Client: The target is the PH domain of rat Rho GTPase-activating protein 20.

Target sequence: LLIDGPVELKRGLQRQERHLFLFNDLFVSAKIKYNNNFKIKNKVKLADMWTASCVDEVGEGNTNALKSFVLGWPTVNFVATFSSPEQKDKWLSLLQRYIALE

Starting minibinder: EFLEVYITVDKPSGDSVVFSIQIRDGKKVLMFVEAYFIKKKKKAKLKKIHFFAQSDASKEEKKKLKEIAKKYVKEFKKYLLKQ

Co-folded model of the target and the binder:
């Protein structure tokens, strides 16, 4: 286990609170249940994943660009938002590193 | 070499429309774009647009991809106005 923690995953306007787990070659997203149980929602090989960072934002309103990046695998694109820019950078760095090793 | 463009339209509630574009070169995603519209009657307003690219993309590559995406967003706005 390289890192785990909470994230907001957004697809379109649909928002989901998840707990993520990153292993050397595997990514897991889970929903937190009562009694600290997890329900696995996605289990994905890093070889099938990709990331992308915000390079520009135009429009009104509050922006989460400093705390967000795009996380995807076949058929799915999520905007992942973390609690801080530091957590975002940590997750993005680890994902980019271990995806590249595949 | 041909780029593939995948388009998704989501209408989660009322007047909101989310227009998303994924530009690919084979399995590699070059850019993801999310455009947020409000559509009321014969008016459509682009509220926000986000551009996401690979961190290793060159400045010129990012500019090219953004122009492609903006073209699709503009055409989608025209489509919304005709409805």
């Amino acid at each position: 286990l390289l890192i785990d923690g909470p994230v907001e995953l957004k697809r379109g306007l649909q928002r989901q609170e998840r707990h993520l787990f990153l292993f050397n070659d595997l990514f897991v997203s889970a929903k937190i249940k009562y009694n600290n149980n997890f329900k696995i929602k996605n289990k994905v090989k890093l070889a099938d994943m990709w990331t992308a960072s915000c390079v520009d934002e135009v429009g009104e309103g509050n922006t989460n660009a400093l705390k967000s990046f795009v996380l995807g695998w076949p058929t799915v694109n999520f905007v992942a938002t973390f609690s801080s820019p530091e957590q975002k950078d940590k997750w993005l760095s680890l994902l980019q590193r271990y995806i590249a090793l595949e | 070499e041909f780029l593939e463009v995948y388009i998704t339209v989501d209408k989660p509630s009322g007047d909101s429309v989310v227009f998303s574009i994924q530009i690919r070169d084979g399995k590699k995603v070059l850019m993801f774009v999310e455009a947020y519209f409000i559509k009321k009657k014969k008016k459509a307003k682009l509220k926000k647009i986000h551009f996401f690219a690979q961190s290793d993309a060159s400045k010129e590559e990012k500019k090219k991809l953004k122009e492609i995406a903006k073209k699709y967003v503009k055409e989608f706005k025209k489509y919304l106005l005709k409805q």

Consultant: All structures and binding effects here are computed, so none should be taken as a laboratory result.

Client: Binder E34 grazes target K10, G12 and V79, while helix residues K62 and K66 touch target V55 and form a salt bridge with target D56, respectively. Is E34→L with K62→Q and K66→P an upgrade?

Consultant: No, a predicted downgrade, with no dependable binding position. Proline cannot keep the salt bridge and may disrupt the helix, though the other mutations could share the blame.

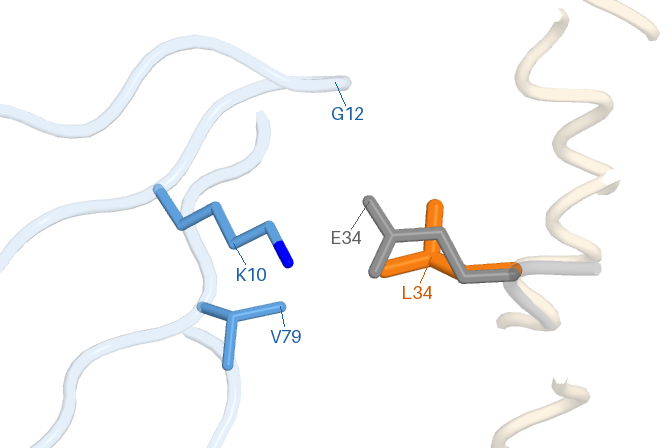
E34→L near target K10, G12 and V79, with the old side chain gray, the new one orange and target residues blue. Only one of the repeated predictions is pictured each time, with dashes for its possible hydrogen bonds; the text goes by what most predictions agree on, which may be fewer bonds.

Client: Binder A53 hydrogen-bonds backbone to backbone with target S53 and touches target V55. Does A53→E weaken or strengthen binding?

Consultant: It weakens predicted binding, and the mutant's placement is uncertain. A longer, charged side chain probably fits poorly beside that valine.

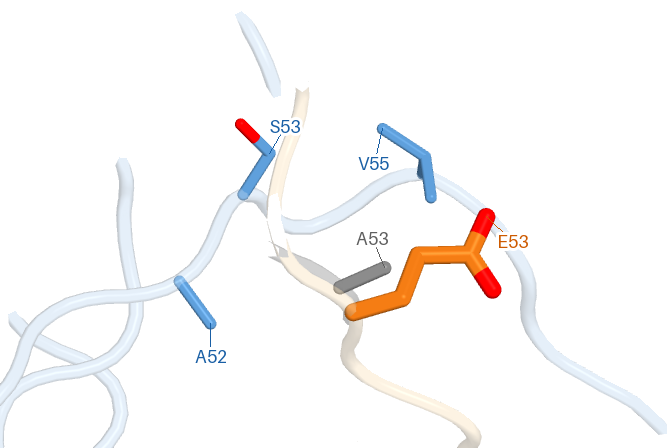
A53→E with target A52, S53 and V55.

Client: Binder S20 has no consistent target contact. Would S20→E strengthen the grip?

Consultant: No, predicted binding stays roughly where it was. The docking is too uncertain to say what the glutamate touches.

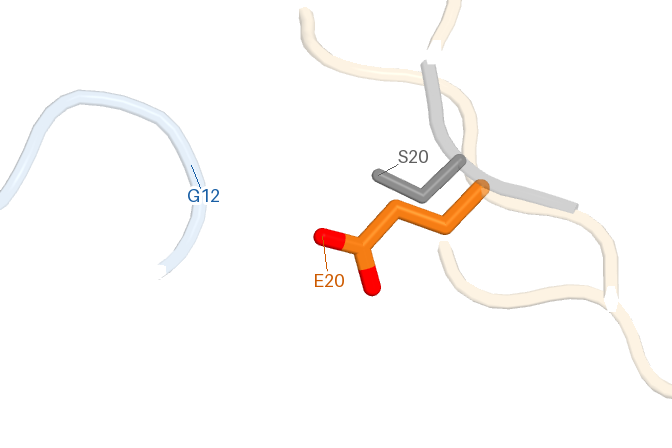
S20→E with target G12.

Client: Binder I49 meets target V58 through both backbone hydrogen bonding and side-chain packing. Is I49→V an upgrade?

Consultant: More of a sidegrade, as modelled. Valine loses the packing but keeps the backbone bond, which may be what matters here.

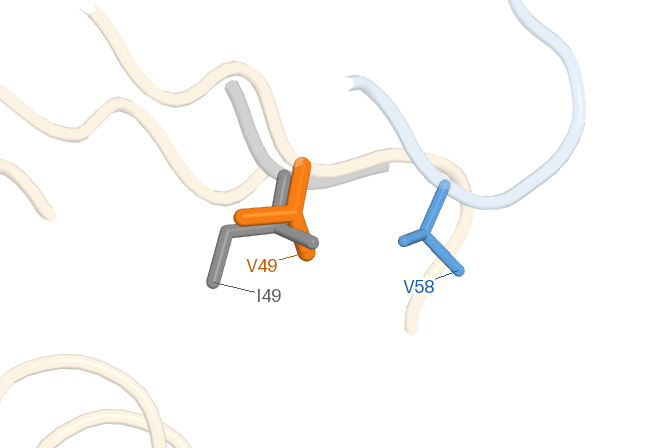
I49→V with target V58.

Client: Binder F52 lies against target A52, S53, C54, V70 and V79; binder K59 has no regular partner. Does F52→W with K59→P weaken or strengthen binding?

Consultant: Neither; the prediction holds steady. Tryptophan reaches target S68 and F69 but leaves A52, and the proline has no lasting contact. The wider reach brings no evident gain in this pairing.

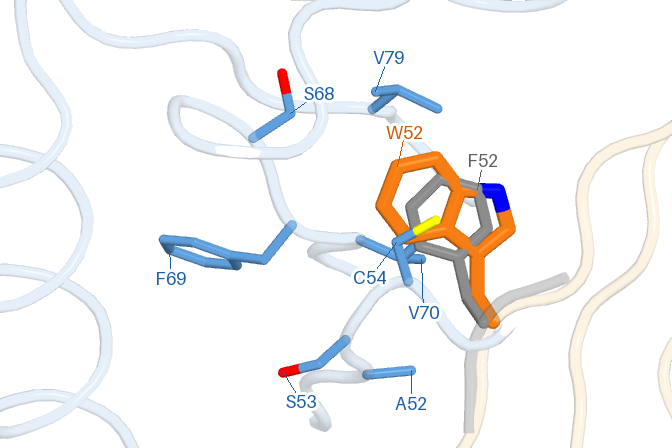
F52→W with target A52, S53, C54, S68, F69, V70 and V79.

Client: Binder V18 rests on target G12 and L13, R24 skims target W50, and E34 lies near target K10. Would V18→S, R24→Q and E34→M tighten the grip?

Consultant: No, expected binding is about the same. The mutant has no reliable placement, so contacts cannot explain why.

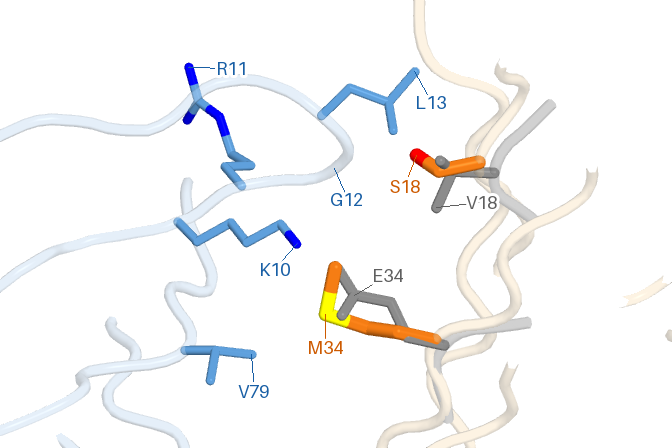
E34→M and V18→S with target K10, R11, G12, L13 and V79.

Client: Binder V29 touches target W50, and F52 covers the patch around target V70. Is V29→Y with F52→I an upgrade?

Consultant: No, a computed downgrade, and the docking is doubtful. Isoleucine may cover that patch less well than a ring, or tyrosine may crowd W50.

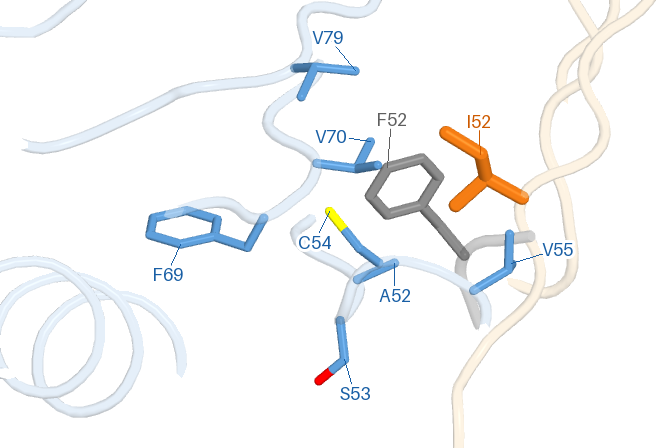
F52→I with target A52, S53, C54, V55, F69, V70 and V79.

Client: Binder Y36 hydrogen-bonds to target K10 and touches it and L13. Binder I38 has no steady partner, and Q54 bonds to target T51's backbone. Do Y36→F, I38→K and Q54→K weaken or strengthen binding?

Consultant: Neither, by prediction. F36 lies against target G12 and L13, K38 stays unengaged, and K54 only brushes target T51 and A52. Both hydrogen bonds go, suggesting neither is essential in this setting.

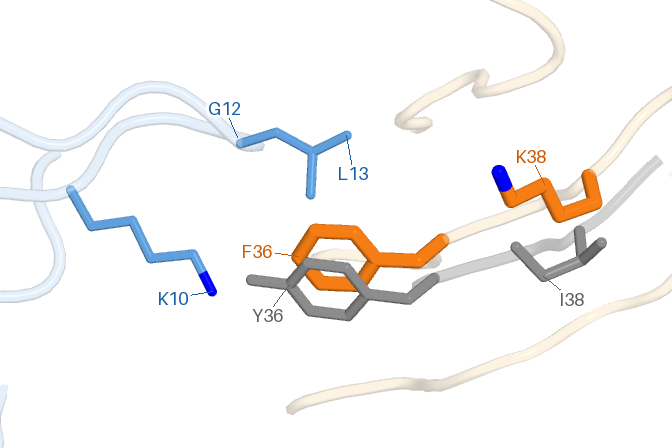
Y36→F and I38→K with target K10, G12 and L13.

Client: The parent sequence is still the starting one, with V29 against target W50. Would V29→P strengthen the grip?

Consultant: Yes, predicted binding strengthens greatly, and this becomes the parent sequence. Proline keeps the W50 contact, binder Q22 and F32 join it there, and binder K45 forms a salt bridge with target E60. Binder I49's packing and Q54's bond to target T51 are lost. The compact, rigid ring may help its neighbors settle around W50.

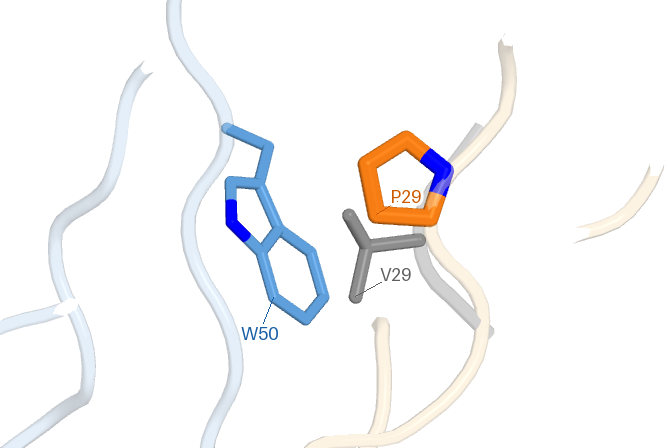
V29→P with target W50.

Client: Binder Q22 now touches target W50 and hydrogen-bonds to N77, while F52 still covers its patch. Is Q22→R with F52→W an upgrade?

Consultant: Yes, a predicted upgrade, so both enter the parent sequence. Arginine only grazes target P74 and N77, but tryptophan keeps phenylalanine's partners and adds target S68 and F69. Binder S55 bonds to target Q96 and K66 leans on target D56, while binder D10 and K48 lose contacts. Fuller coverage may help, but tryptophan brought no gain earlier alongside K59→P, so the credit stays with the pair.

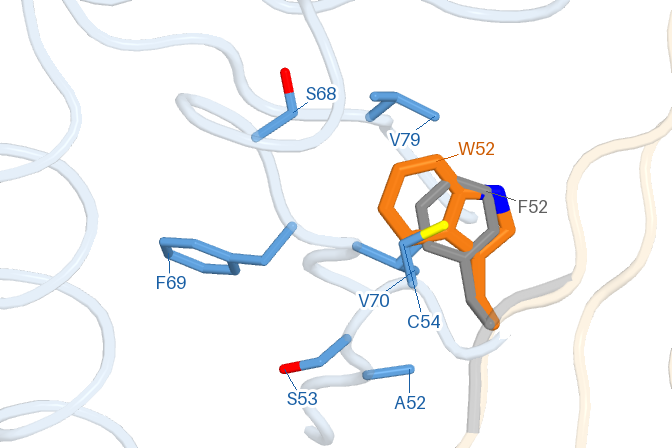
F52→W with target A52, S53, C54, S68, F69, V70 and V79.

Client: Besides those new residues, binder F51 bonds to the backbone of target V55 and D56 and rests against D56. Do R22→K, F51→W and W52→Y weaken or strengthen binding?

Consultant: They weaken it sharply in the prediction. K22 just reaches target N77 and W51 keeps the old contacts, but Y52 misses target S68 and F69, and binder K66 loses its packing against D56. Reduced coverage is one plausible cause among these changes.

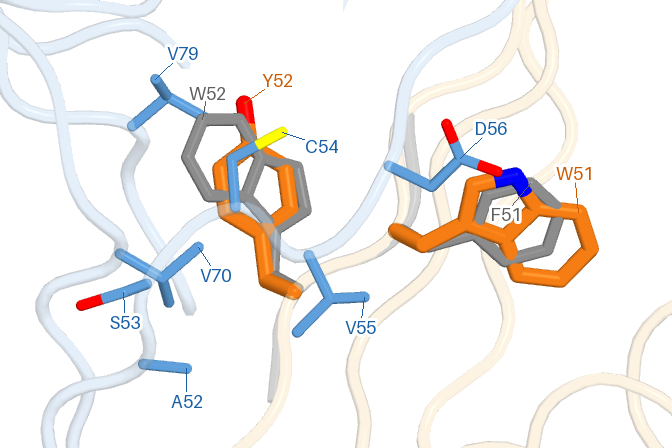
W52→Y and F51→W with target A52, S53, C54, V55, D56, V70 and V79.

Client: Binder F32 spans target W50, V70 and N77. Would F32→L strengthen the grip?

Consultant: No, the modelled grip is much weaker. Leucine reaches only V70, while binder W52 slips off target A52 and K66 packs less against target D56. The broad aromatic ring seems necessary to bridge this surface.

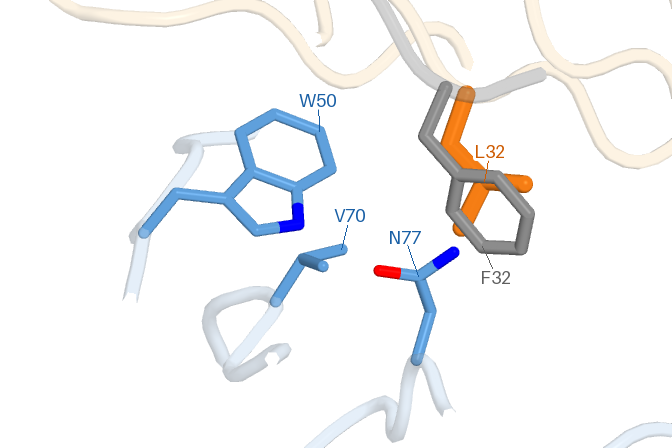
F32→L with target W50, V70 and N77.

Client: Back to binder F51, paired with target V55 and D56. Is F51→V an upgrade?

Consultant: No, a large predicted downgrade. Valine keeps the backbone bonds and even adds packing against V55, so local contacts don't explain it. The same W52 and K66 contacts disappear, hinting that phenylalanine supports the surrounding structure.

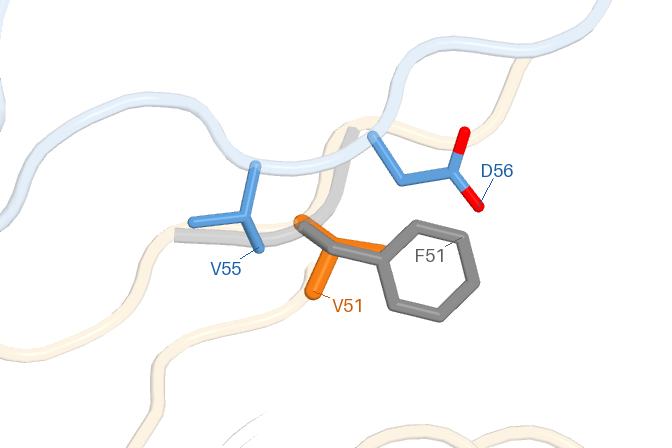
F51→V with target V55 and D56.

Client: Binder P29 and Q54 both touch target W50 in the parent sequence. Does P29→Y with Q54→A weaken or strengthen binding?

Consultant: Computed binding weakens greatly. Tyrosine still meets W50, but alanine only skims target T51 and A52. Binder K48 comes close to the likewise positive target K10, and binder W52 leaves target A52. Losing proline's shape probably matters, given its earlier effect alone, though alanine may contribute.

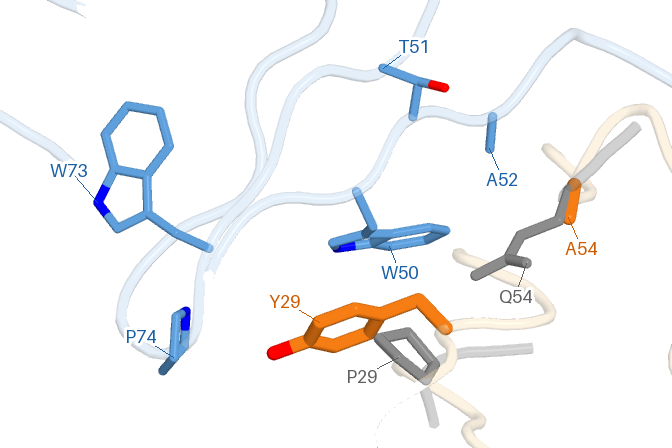
P29→Y and Q54→A with target W50, T51, A52, W73 and P74.

Client: Binder F32 bridges target W50, V70 and N77; Y36 bonds to target K10 and touches L13. Would F32→D with Y36→K strengthen the grip?

Consultant: No, the expected grip is far weaker, with no trustworthy docking. Aspartate puts charge against a largely hydrophobic surface, and the new lysine may repel K10.

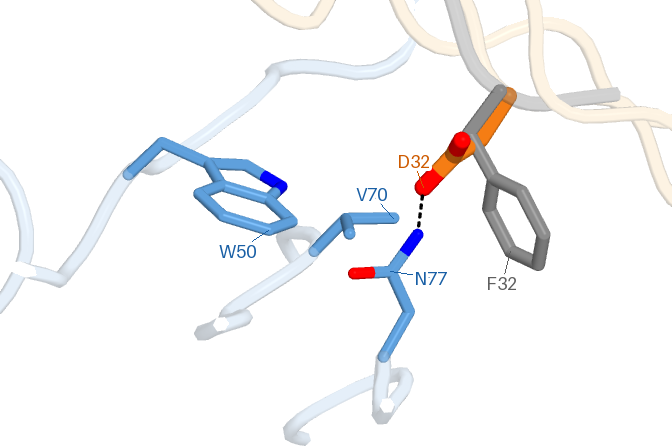
F32→D with target W50, V70 and N77.

Client: Binder P12 touches target L13, I49 bonds to target V58's backbone, and K62 touches target V55. Are P12→D, I49→V and K62→I an upgrade?

Consultant: Yes, a predicted upgrade, and all are kept. Each position retains its partner. Binder D10 regains target G12 and a bond to L13's backbone, and binder S16 meets L13, while Y36 leaves L13 and S55 loses target Q96. Isoleucine may suit V55 better, or the loop may settle differently. I49→V alone was neutral earlier, but no mutation is isolated here.

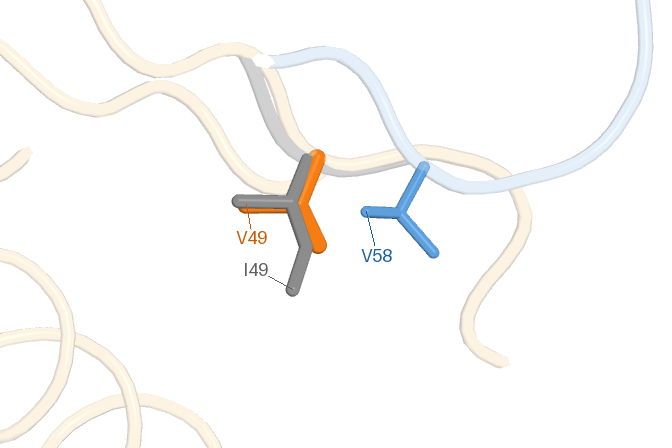
I49→V with target V58.

Client: Which design is best overall?

Consultant: This last mutant, carrying P12→D, Q22→R, V29→P, I49→V, F52→W and K62→I. It is predicted to bind far better than the start, with a confidently modelled interface.

Final sequence: EFLEVYITVDKDSGDSVVFSIRIRDGKKPLMFVEAYFIKKKKKAKLKKVHFWAQSDASKEEIKKLKEIAKKYVKEFKKYLLKQ

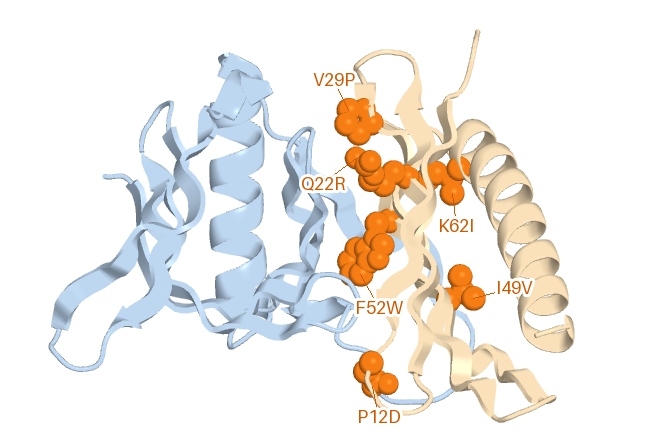
The final complex, with the target pale blue, the binder pale orange and side chains that differ from the start as orange spheres.

Client: What does this target want from a binder?

Consultant: The predictions favor a strand whose residues 47, 49, 51 and 53 pair backbones with the target between S53 and E60. Along it, they favor isoleucine or valine at 49, phenylalanine at 51 and a small alanine at 53. Beside target W50, they prefer compact proline at binder 29 and aromatic phenylalanine at 32. Tryptophan at binder 52 covers the patch around target V70, although its benefit is never isolated.

Around that core, the best model has binder I62 against target V55, binder R22 bonded to target P74's backbone, and binder D10, D12, S16 and V18 around target L13. Salt bridges join binder E34 to target K10, binder K45 and K47 to target E60, and binder K66 to target D56.

The predictions argue most directly against leucine at binder 32, valine at 51 and glutamate at 53. From combined mutants, they also caution against tyrosine at 29, aspartate at 32, isoleucine or tyrosine at 52, and proline at 66.